# Redesigning a minibinder against barstar

The target was barstar, the bacterial inhibitor of barnase.

Target sequence: METENNFYPGADAENRTTSPTTPERRAPPVPTTRQEARELERLRYEHGTAFEVYLDHLWNGIETITDMEADFSNLHWASYERIEQFVDDFIESLGWADARDHALREWAIPNNILIFDRAAMLEQLRGDFEFHERGGEVHVFIK

Starting binder: MTKQEQYKAQSEKMLRELIELKRAGKGEDNPEYKRLFYQMVKVVPKMDGHADVMHDYYEKLAAV

A model of the two together, with the target as the first chain:
């Protein structure tokens, strides 16, 4: 439910006409020192496309360049060739696959009876994660 | 400190923070709780016996 659905009108930089294009695009980070320029270049190189997705879609415009690696690392879950790999990895990471396997053995349930509904799982995960396709991968971030 | 000891320390710190959030009324439906929970789940799979670790953490969180 949208409780405070009003946009914040007052601080729009558009009044200064500094943007060369429409305001739909977030301005990229601008290093103010050589050290910041080197750090930004390092982050782009080390984290590749996932970091580019972070800059375009996750960076709030407030974190300084020196704080970005921590913010990126806190938000970036992983990147996958296919989204189905995320669902499988998520189930494994929570220990749910092991819990099911224990129940199957304990109760002698045949292997194909208790299965995860991966489509329903993905639907729920869309509420908590952002997915961005780029460079042949799906980049998954925690909201 | 070994990598395993580092992962354990990281995940236990996040578990304590999750417990504090839950005690403050910010449980599983709360966005701050969810974000921290998923950050913890990123670390736990790097630990030996991660399924047992997750089981232990689920029990501790359920007790709050």

All structures and binding effects described here were computed, not measured.

## Mutant 1

Binder glutamine 39, in helix 2, was changed to arginine. The glutamine had rested on target Asn74 and hydrogen-bonded to its backbone. The change was predicted to be tolerated but brought no gain, so the starting design remained the running best. Arginine also packed and hydrogen-bonded with Asn74, suggesting that either long polar side chain could serve.

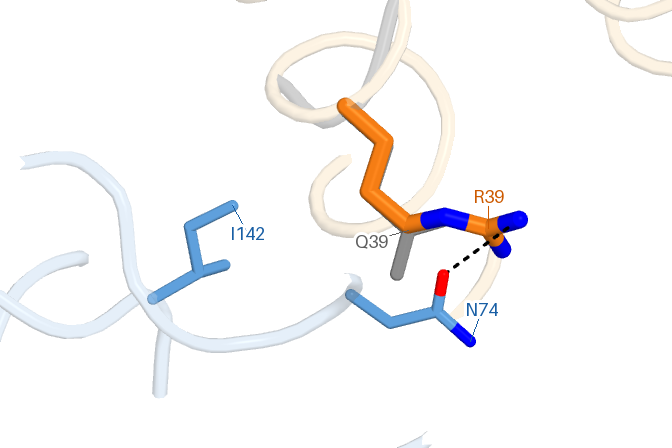
Glutamine 39 to arginine near target Asn74 and Ile142, with the old binder overlaid on the new pose (old side chain gray, new orange, target residues blue). Each close-up shows one of several predicted models, with close polar atoms joined by dashes; some don't hold up in repeat predictions, and the text doesn't count them.

## Mutant 2

In helix 3, binder tyrosine 58, which hydrogen-bonded to target Trp96 and the Leu94 backbone, became phenylalanine. This mutant was expected to be a stronger binder and became the running best. Phe58 only grazed those residues, while binder Phe37 gained contact with target Leu94. Perhaps the hydroxyl's bonds had not repaid the cost of taking it out of water.

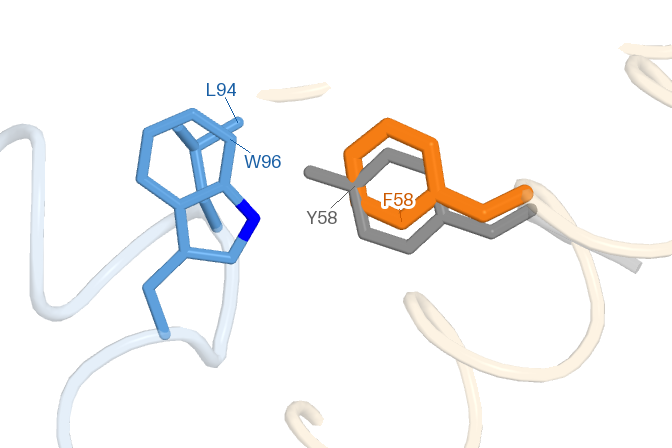
Tyrosine 58 to phenylalanine beside target Leu94 and Trp96.

## Mutant 3

Three binder changes came together: tyrosine 38 to leucine, lysine 42 to leucine and histidine 50 to serine. Tyr38 had lain against target Phe90, Asp128, Phe129 and Ile142, hydrogen-bonding to Asp128. Lys42 had rested on target Trp77 and bonded to the Ser73 and His76 backbone, while His50 touched target Ser93 and bonded to the Glu92 backbone.

The combination was predicted to be severely damaging, and no reliable complex emerged. Lost aromatic packing and hydrogen bonds were plausible causes, though no single change could be blamed.

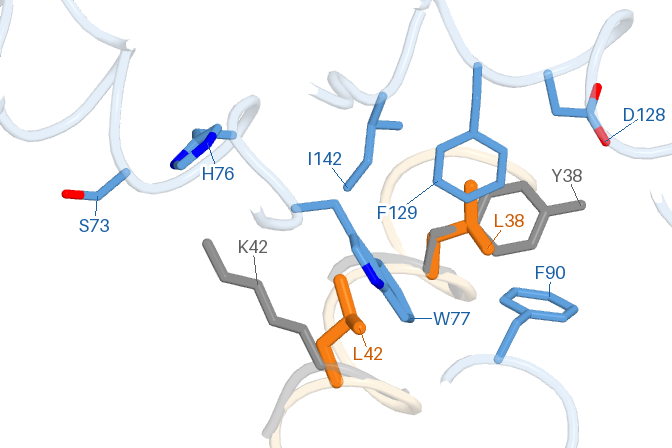
Tyrosine 38 and lysine 42 to leucine, overlaid on the earlier pose near target Trp77, Phe90, Asp128 and Phe129.

## Mutant 4

Binder glutamine 39, still against target Asn74, was again changed to arginine, now with Phe58 present. Predicted binding was essentially unchanged, and the running best stood. Arginine engaged Asn74 as before. Small differences elsewhere may have cancelled: binder Ala51 reached target Gly95, while binder Phe37 and Lys42 let go of target Leu94 and Ser73, respectively.

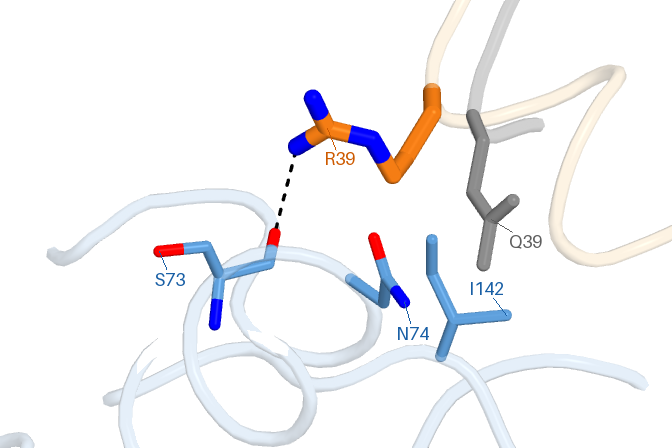
Glutamine 39 to arginine near target Ser73, Asn74 and Ile142.

## Mutant 5

This binder combined phenylalanine 37 to tyrosine, lysine 42 to arginine and alanine 51 to leucine. The old residues had touched target Leu94, the stretch around Trp77, and Asp98, respectively. A weaker binder was expected.

Arg42 added a bond to the target's Asn74 backbone and Leu51 stayed on Asp98, but Tyr37 scarcely reached Leu94. The binder shifted, and its His50 left target Glu92 and Ser93. The larger side chains may together have disturbed its seating.

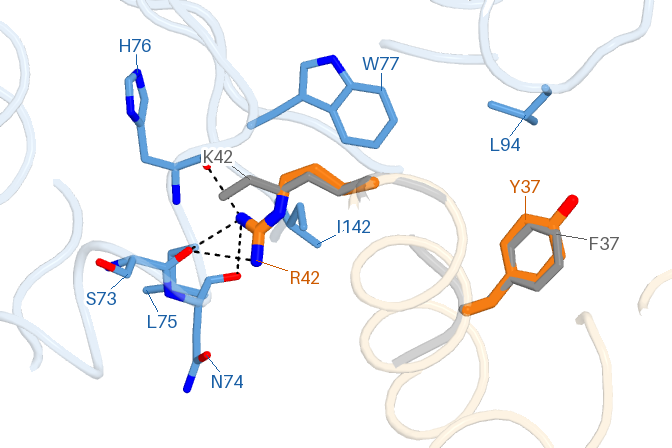
Lysine 42 to arginine and phenylalanine 37 to tyrosine, with target Ser73 through Trp77 and Leu94.

## Mutant 6

Binder lysine 42, which lay on target Trp77 and bonded to the Ser73 and His76 backbone, was changed alone to asparagine. This was predicted to be highly damaging. Asn42 kept His76 and Trp77 but lost Ser73, and the binder moved, giving up contacts with target Glu92 and Ser93. Lysine's reach and charge probably suited the backbone carbonyls there.

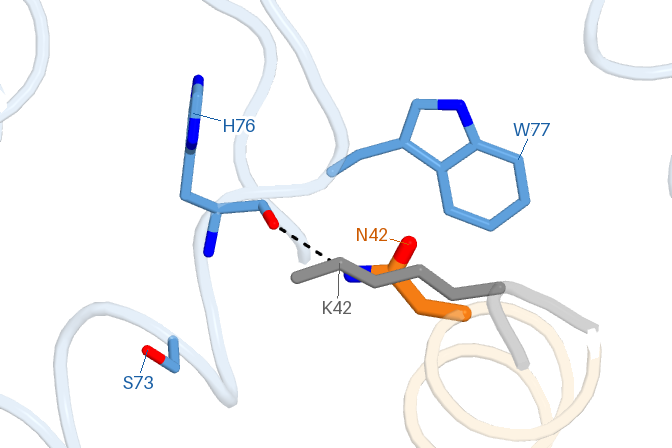
Lysine 42 to asparagine beside target Ser73, His76 and Trp77.

## Mutant 7

Binder phenylalanine 58, in light contact with target Leu94 and Trp96, became leucine. The mutant was expected to be a weaker binder. Leucine brushed the same residues, but binder Phe37 lost target Leu94, and binder His50 lost target Glu92 and Ser93. The ring may have supported the surrounding interface indirectly.

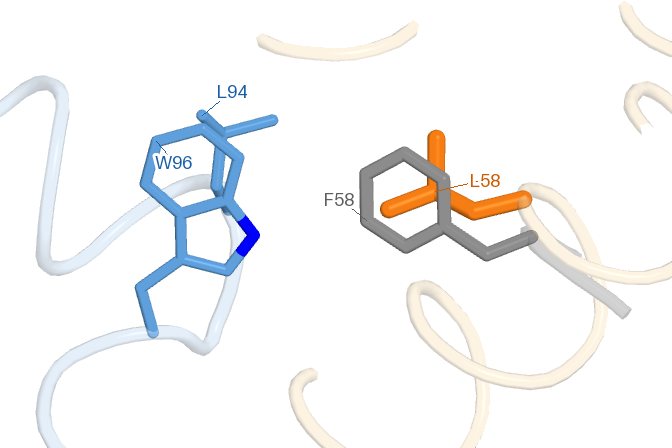
Phenylalanine 58 to leucine near target Leu94 and Trp96.

## Mutant 8

The binder changes were lysine 34 to histidine, valine 41 to phenylalanine and methionine 54 to serine. Lys34 had formed a salt bridge with target Asp128, Val41 had nestled among target Trp77, Ser93 and Leu94, and Met54 had touched Leu94. Together they were predicted to be damaging.

His34 offered Asp128 only a hydrogen bond, Phe41 retained only Leu94, and Ser54 bonded to that leucine's backbone. Lost charge pairing and poorer hydrophobic fit could both have contributed.

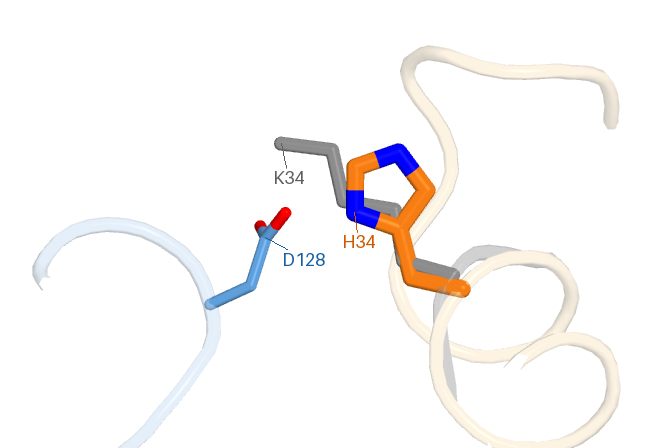
Lysine 34 to histidine beside target Asp128.

## Mutant 9

This binder carried glutamate 28 to serine, glutamine 39 to arginine and proline 45 to tyrosine. Glu28, in a loop, had no persistent target contact, Gln39 met target Asn74, and Pro45 touched target Ser93. The set was predicted to be advantageous, and all three changes entered the running best.

Tyr45 spread across target Asp89, Glu92 and Ser93 and hydrogen-bonded to Asp89. Arg39 stayed on Asn74, and Ser28 found no regular partner. The tyrosine's broader contact was a plausible explanation, but it was never tested alone.

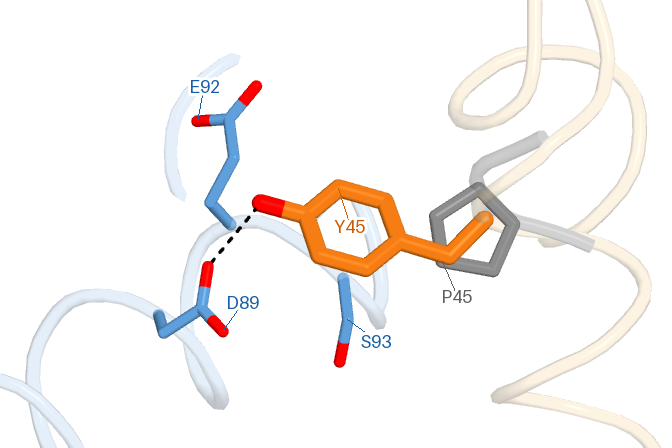
Proline 45 to tyrosine near target Asp89, Glu92 and Ser93, with the old binder overlaid on the new pose.

## Mutant 10

Next came binder tyrosine 33 to leucine, lysine 42 to phenylalanine and tyrosine 45 to glutamate. Tyr33 had no settled target contact, Lys42 held the target backbone beside Trp77, and Tyr45 covered target Asp89, Glu92 and Ser93. A much weaker binder was expected.

Leu33 reached target Phe7, but Phe42 lay on Trp77 without the backbone bonds, and Glu45 brought negative charge close to Asp89. Repulsion and lost hydrogen bonds probably outweighed the new packing.

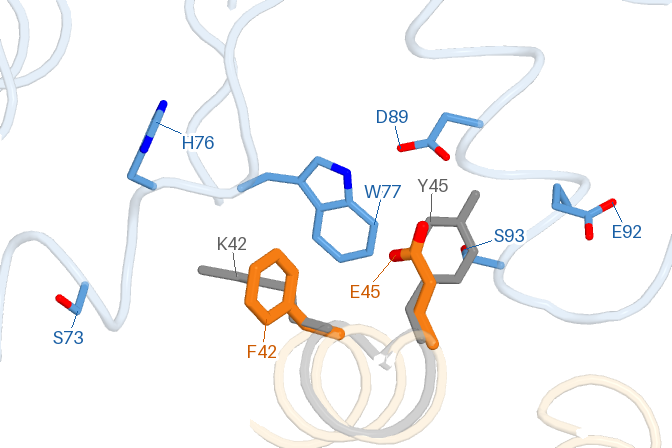
Tyrosine 45 to glutamate and lysine 42 to phenylalanine, with target Trp77, Asp89, Glu92 and Ser93.

## Mutant 11

Binder proline 31, in helix 2 and without a lasting target contact, became arginine. The change was predicted to be advantageous and was carried forward. Arg31 merely brushed target Lys143, but binder Arg35 regained a bond to that residue's backbone, and binder Phe37 and Tyr38 reached target Tyr8 and Pro9, respectively. The benefit seemed indirect, perhaps from a small adjustment of the helix.

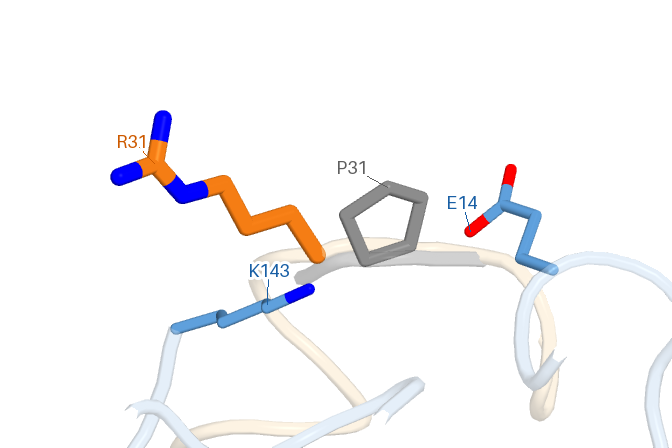
Proline 31 to arginine near target Glu14 and Lys143.

## Mutant 12

Binder alanine 62, resting on target Phe7 near the end of helix 3, became aspartate. This was predicted to be tolerated, without displacing the running best. Asp62 lost the contact, and the binder shifted, drawing its Lys34 and Phe37 off target Pro9. Those contacts apparently mattered little here.

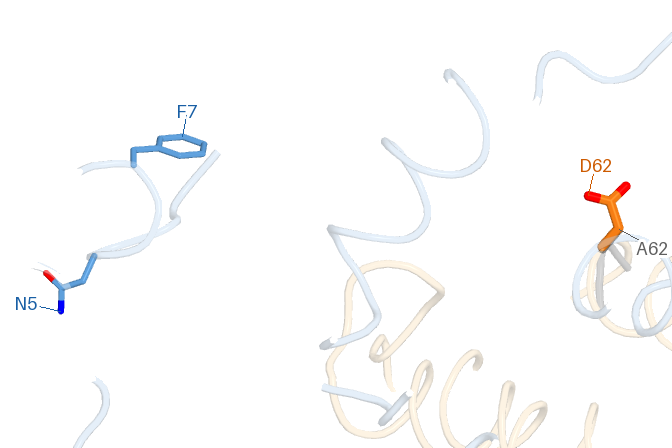
Alanine 62 to aspartate near target Asn5 and Phe7.

## Mutant 13

Binder alanine 51, which sat against target Asp98, was changed to lysine. The result was expected to be a far weaker binder. Lys51 formed salt bridges with target Glu92 and Asp98, yet binder His50 lost its bond to the Glu92 backbone and binder Tyr45 its packing on target Asp89. The new ion pairs may not have repaid that disruption, though the contacts hardly explained so large a loss.

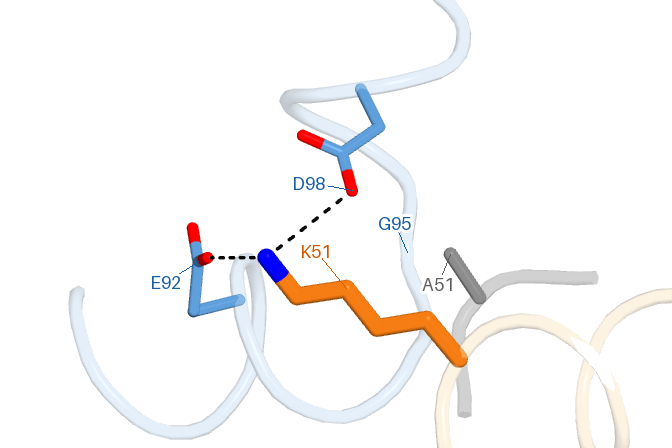
Alanine 51 to lysine among target Glu92, Gly95 and Asp98.

## Mutant 14

Binder phenylalanine 58, by now against target Phe7, was returned to tyrosine. The reversal was predicted to be damaging. Tyr58 hydrogen-bonded to target Trp96 again, but binder Lys34, Phe37 and Tyr38 all lost target Pro9. Satisfying the hydroxyl may have come at the expense of packing elsewhere.

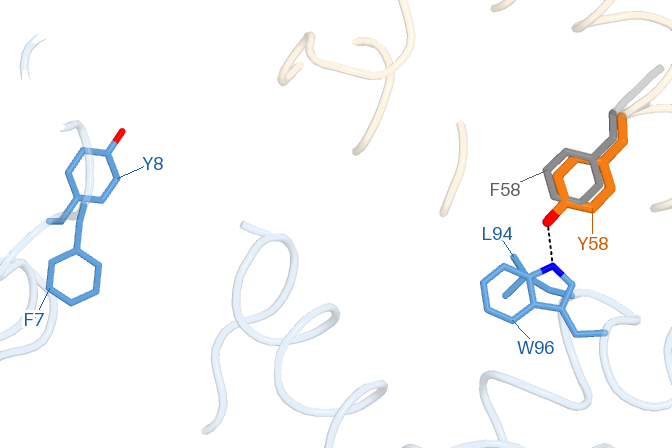
Phenylalanine 58 to tyrosine with target Phe7, Tyr8, Leu94 and Trp96.

## Mutant 15

This binder combined arginine 31 to histidine, phenylalanine 37 to valine and tyrosine 38 to glutamine. Arg31 had skimmed target Lys143, and Phe37 had touched target Tyr8, Pro9 and Leu94. Tyr38 had bonded to target Asp128 amid Pro9, Trp77, Phe90, Phe129 and Ile142. The changes were predicted to be severely damaging, and the binder could not be placed with confidence. Removing neighbouring rings probably stripped away much of the hydrophobic contact.

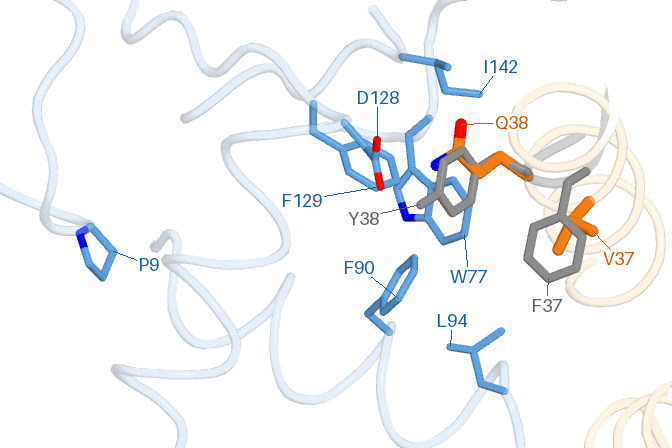
Tyrosine 38 to glutamine and phenylalanine 37 to valine, with target Pro9, Phe90, Leu94, Asp128 and Phe129.

## Mutant 16

The binder changes were serine 28 to leucine, valine 41 to glutamine and alanine 51 to tyrosine. Ser28 now lay against target Asn6, Phe7 and Pro9, Val41 against target Trp77, Ser93 and Leu94, and Ala51 against target Asp98. A much weaker binder was expected, with no dependable binding arrangement. Crowding, or a polar amide in valine's largely hydrophobic site, could have been responsible.

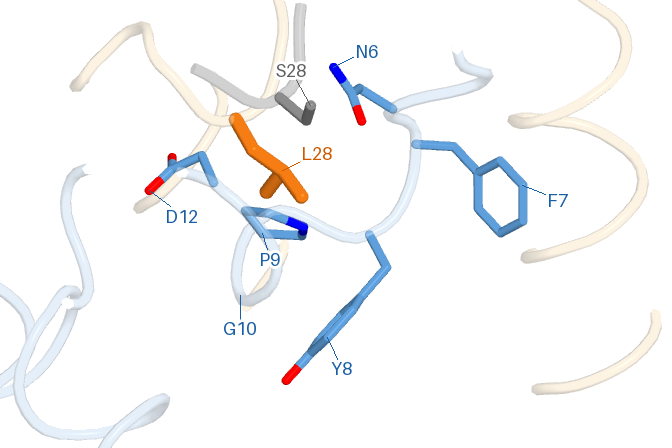
Serine 28 to leucine, overlaid on the earlier pose near target Asn6, Phe7 and Pro9.

## Mutant 17

Binder arginine 35 became glutamine, arginine 39 became asparagine and lysine 42 became tryptophan. Arg35 had lain on target Leu75 and Ile142 and bonded to the Lys143 backbone, while Arg39 and Lys42 engaged target Asn74 and Trp77. The combination was predicted to be highly damaging and gave no trustworthy pose. Losing long, positive side chains was a likely cause, though their individual shares were unresolved.

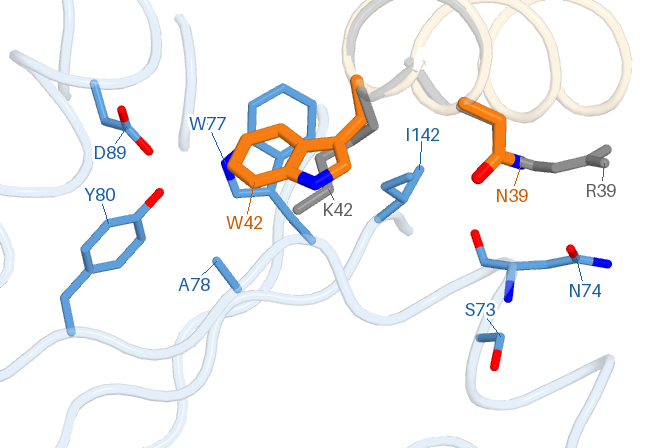
Lysine 42 to tryptophan and arginine 39 to asparagine, overlaid on the earlier pose near target Ser73, Asn74 and Trp77.

## Mutant 18

Binder alanine 62, against target Phe7, was changed to serine. The predicted effect was neutral, and the running best kept alanine. Serine preserved the contact. Taken with the aspartate result, this suggested a permissive position at the interface's edge.

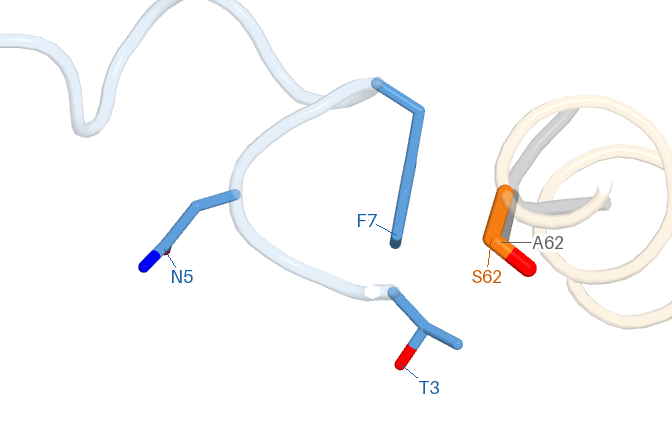
Alanine 62 to serine near target Thr3, Asn5 and Phe7.

## Mutant 19

Binder tyrosine 38 was changed alone to arginine. It had occupied the target's hydrophobic patch around Phe90 and Phe129 while bonding to Asp128. This mutant was expected to be a far weaker binder.

Arg38 kept target Phe129 and Ile142 and formed a salt bridge with Asp128, but lost Pro9, Trp77 and Phe90. The binder shifted, and its Lys34 lost its own bridge to Asp128. Arginine apparently traded one ion pair for another while sacrificing the ring's packing.

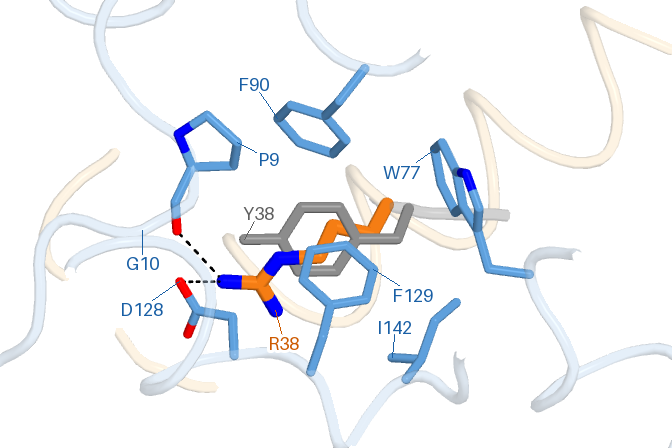
Tyrosine 38 to arginine among target Pro9, Trp77, Phe90, Asp128, Phe129 and Ile142.

## What the predictions favored

The overall best was mutant 11, expected to be a much stronger binder than the starting design. It carried glutamate 28 to serine, proline 31 to arginine, glutamine 39 to arginine, proline 45 to tyrosine and tyrosine 58 to phenylalanine.

Final binder: MTKQEQYKAQSEKMLRELIELKRAGKGSDNREYKRLFYRMVKVVYKMDGHADVMHDYFEKLAAV

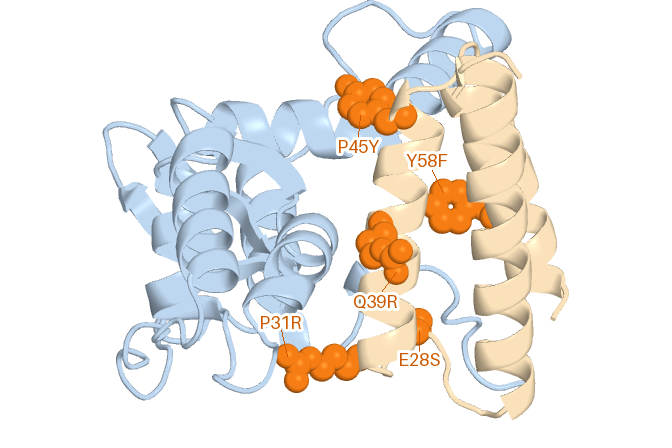
The final complex, with the target pale blue, the binder pale orange and side chains that differ from the start as orange spheres.

Binder helix 2 carried most of this confidently modelled interface. The predictions most clearly favored tyrosine at 38, covering the target's hydrophobic patch while bonding to Asp128, and lysine at 42, reaching along target Trp77 to the backbone. Combined changes gave less direct support for positive residues at binder positions 34 and 35, phenylalanine at 37, a compact hydrophobic residue at 41, and tyrosine at 45, facing target Asp89.

Elsewhere on the binder, the predictions preferred arginine to proline at 31, a small residue at 51, and phenylalanine to tyrosine or leucine at 58. Position 39 accepted glutamine or arginine, and 62 accepted small polar residues. The predictions argued against negative charge beside target Asp89, bulk beside target Asp98, and new hydrogen bonds or salt bridges gained at the cost of existing packing.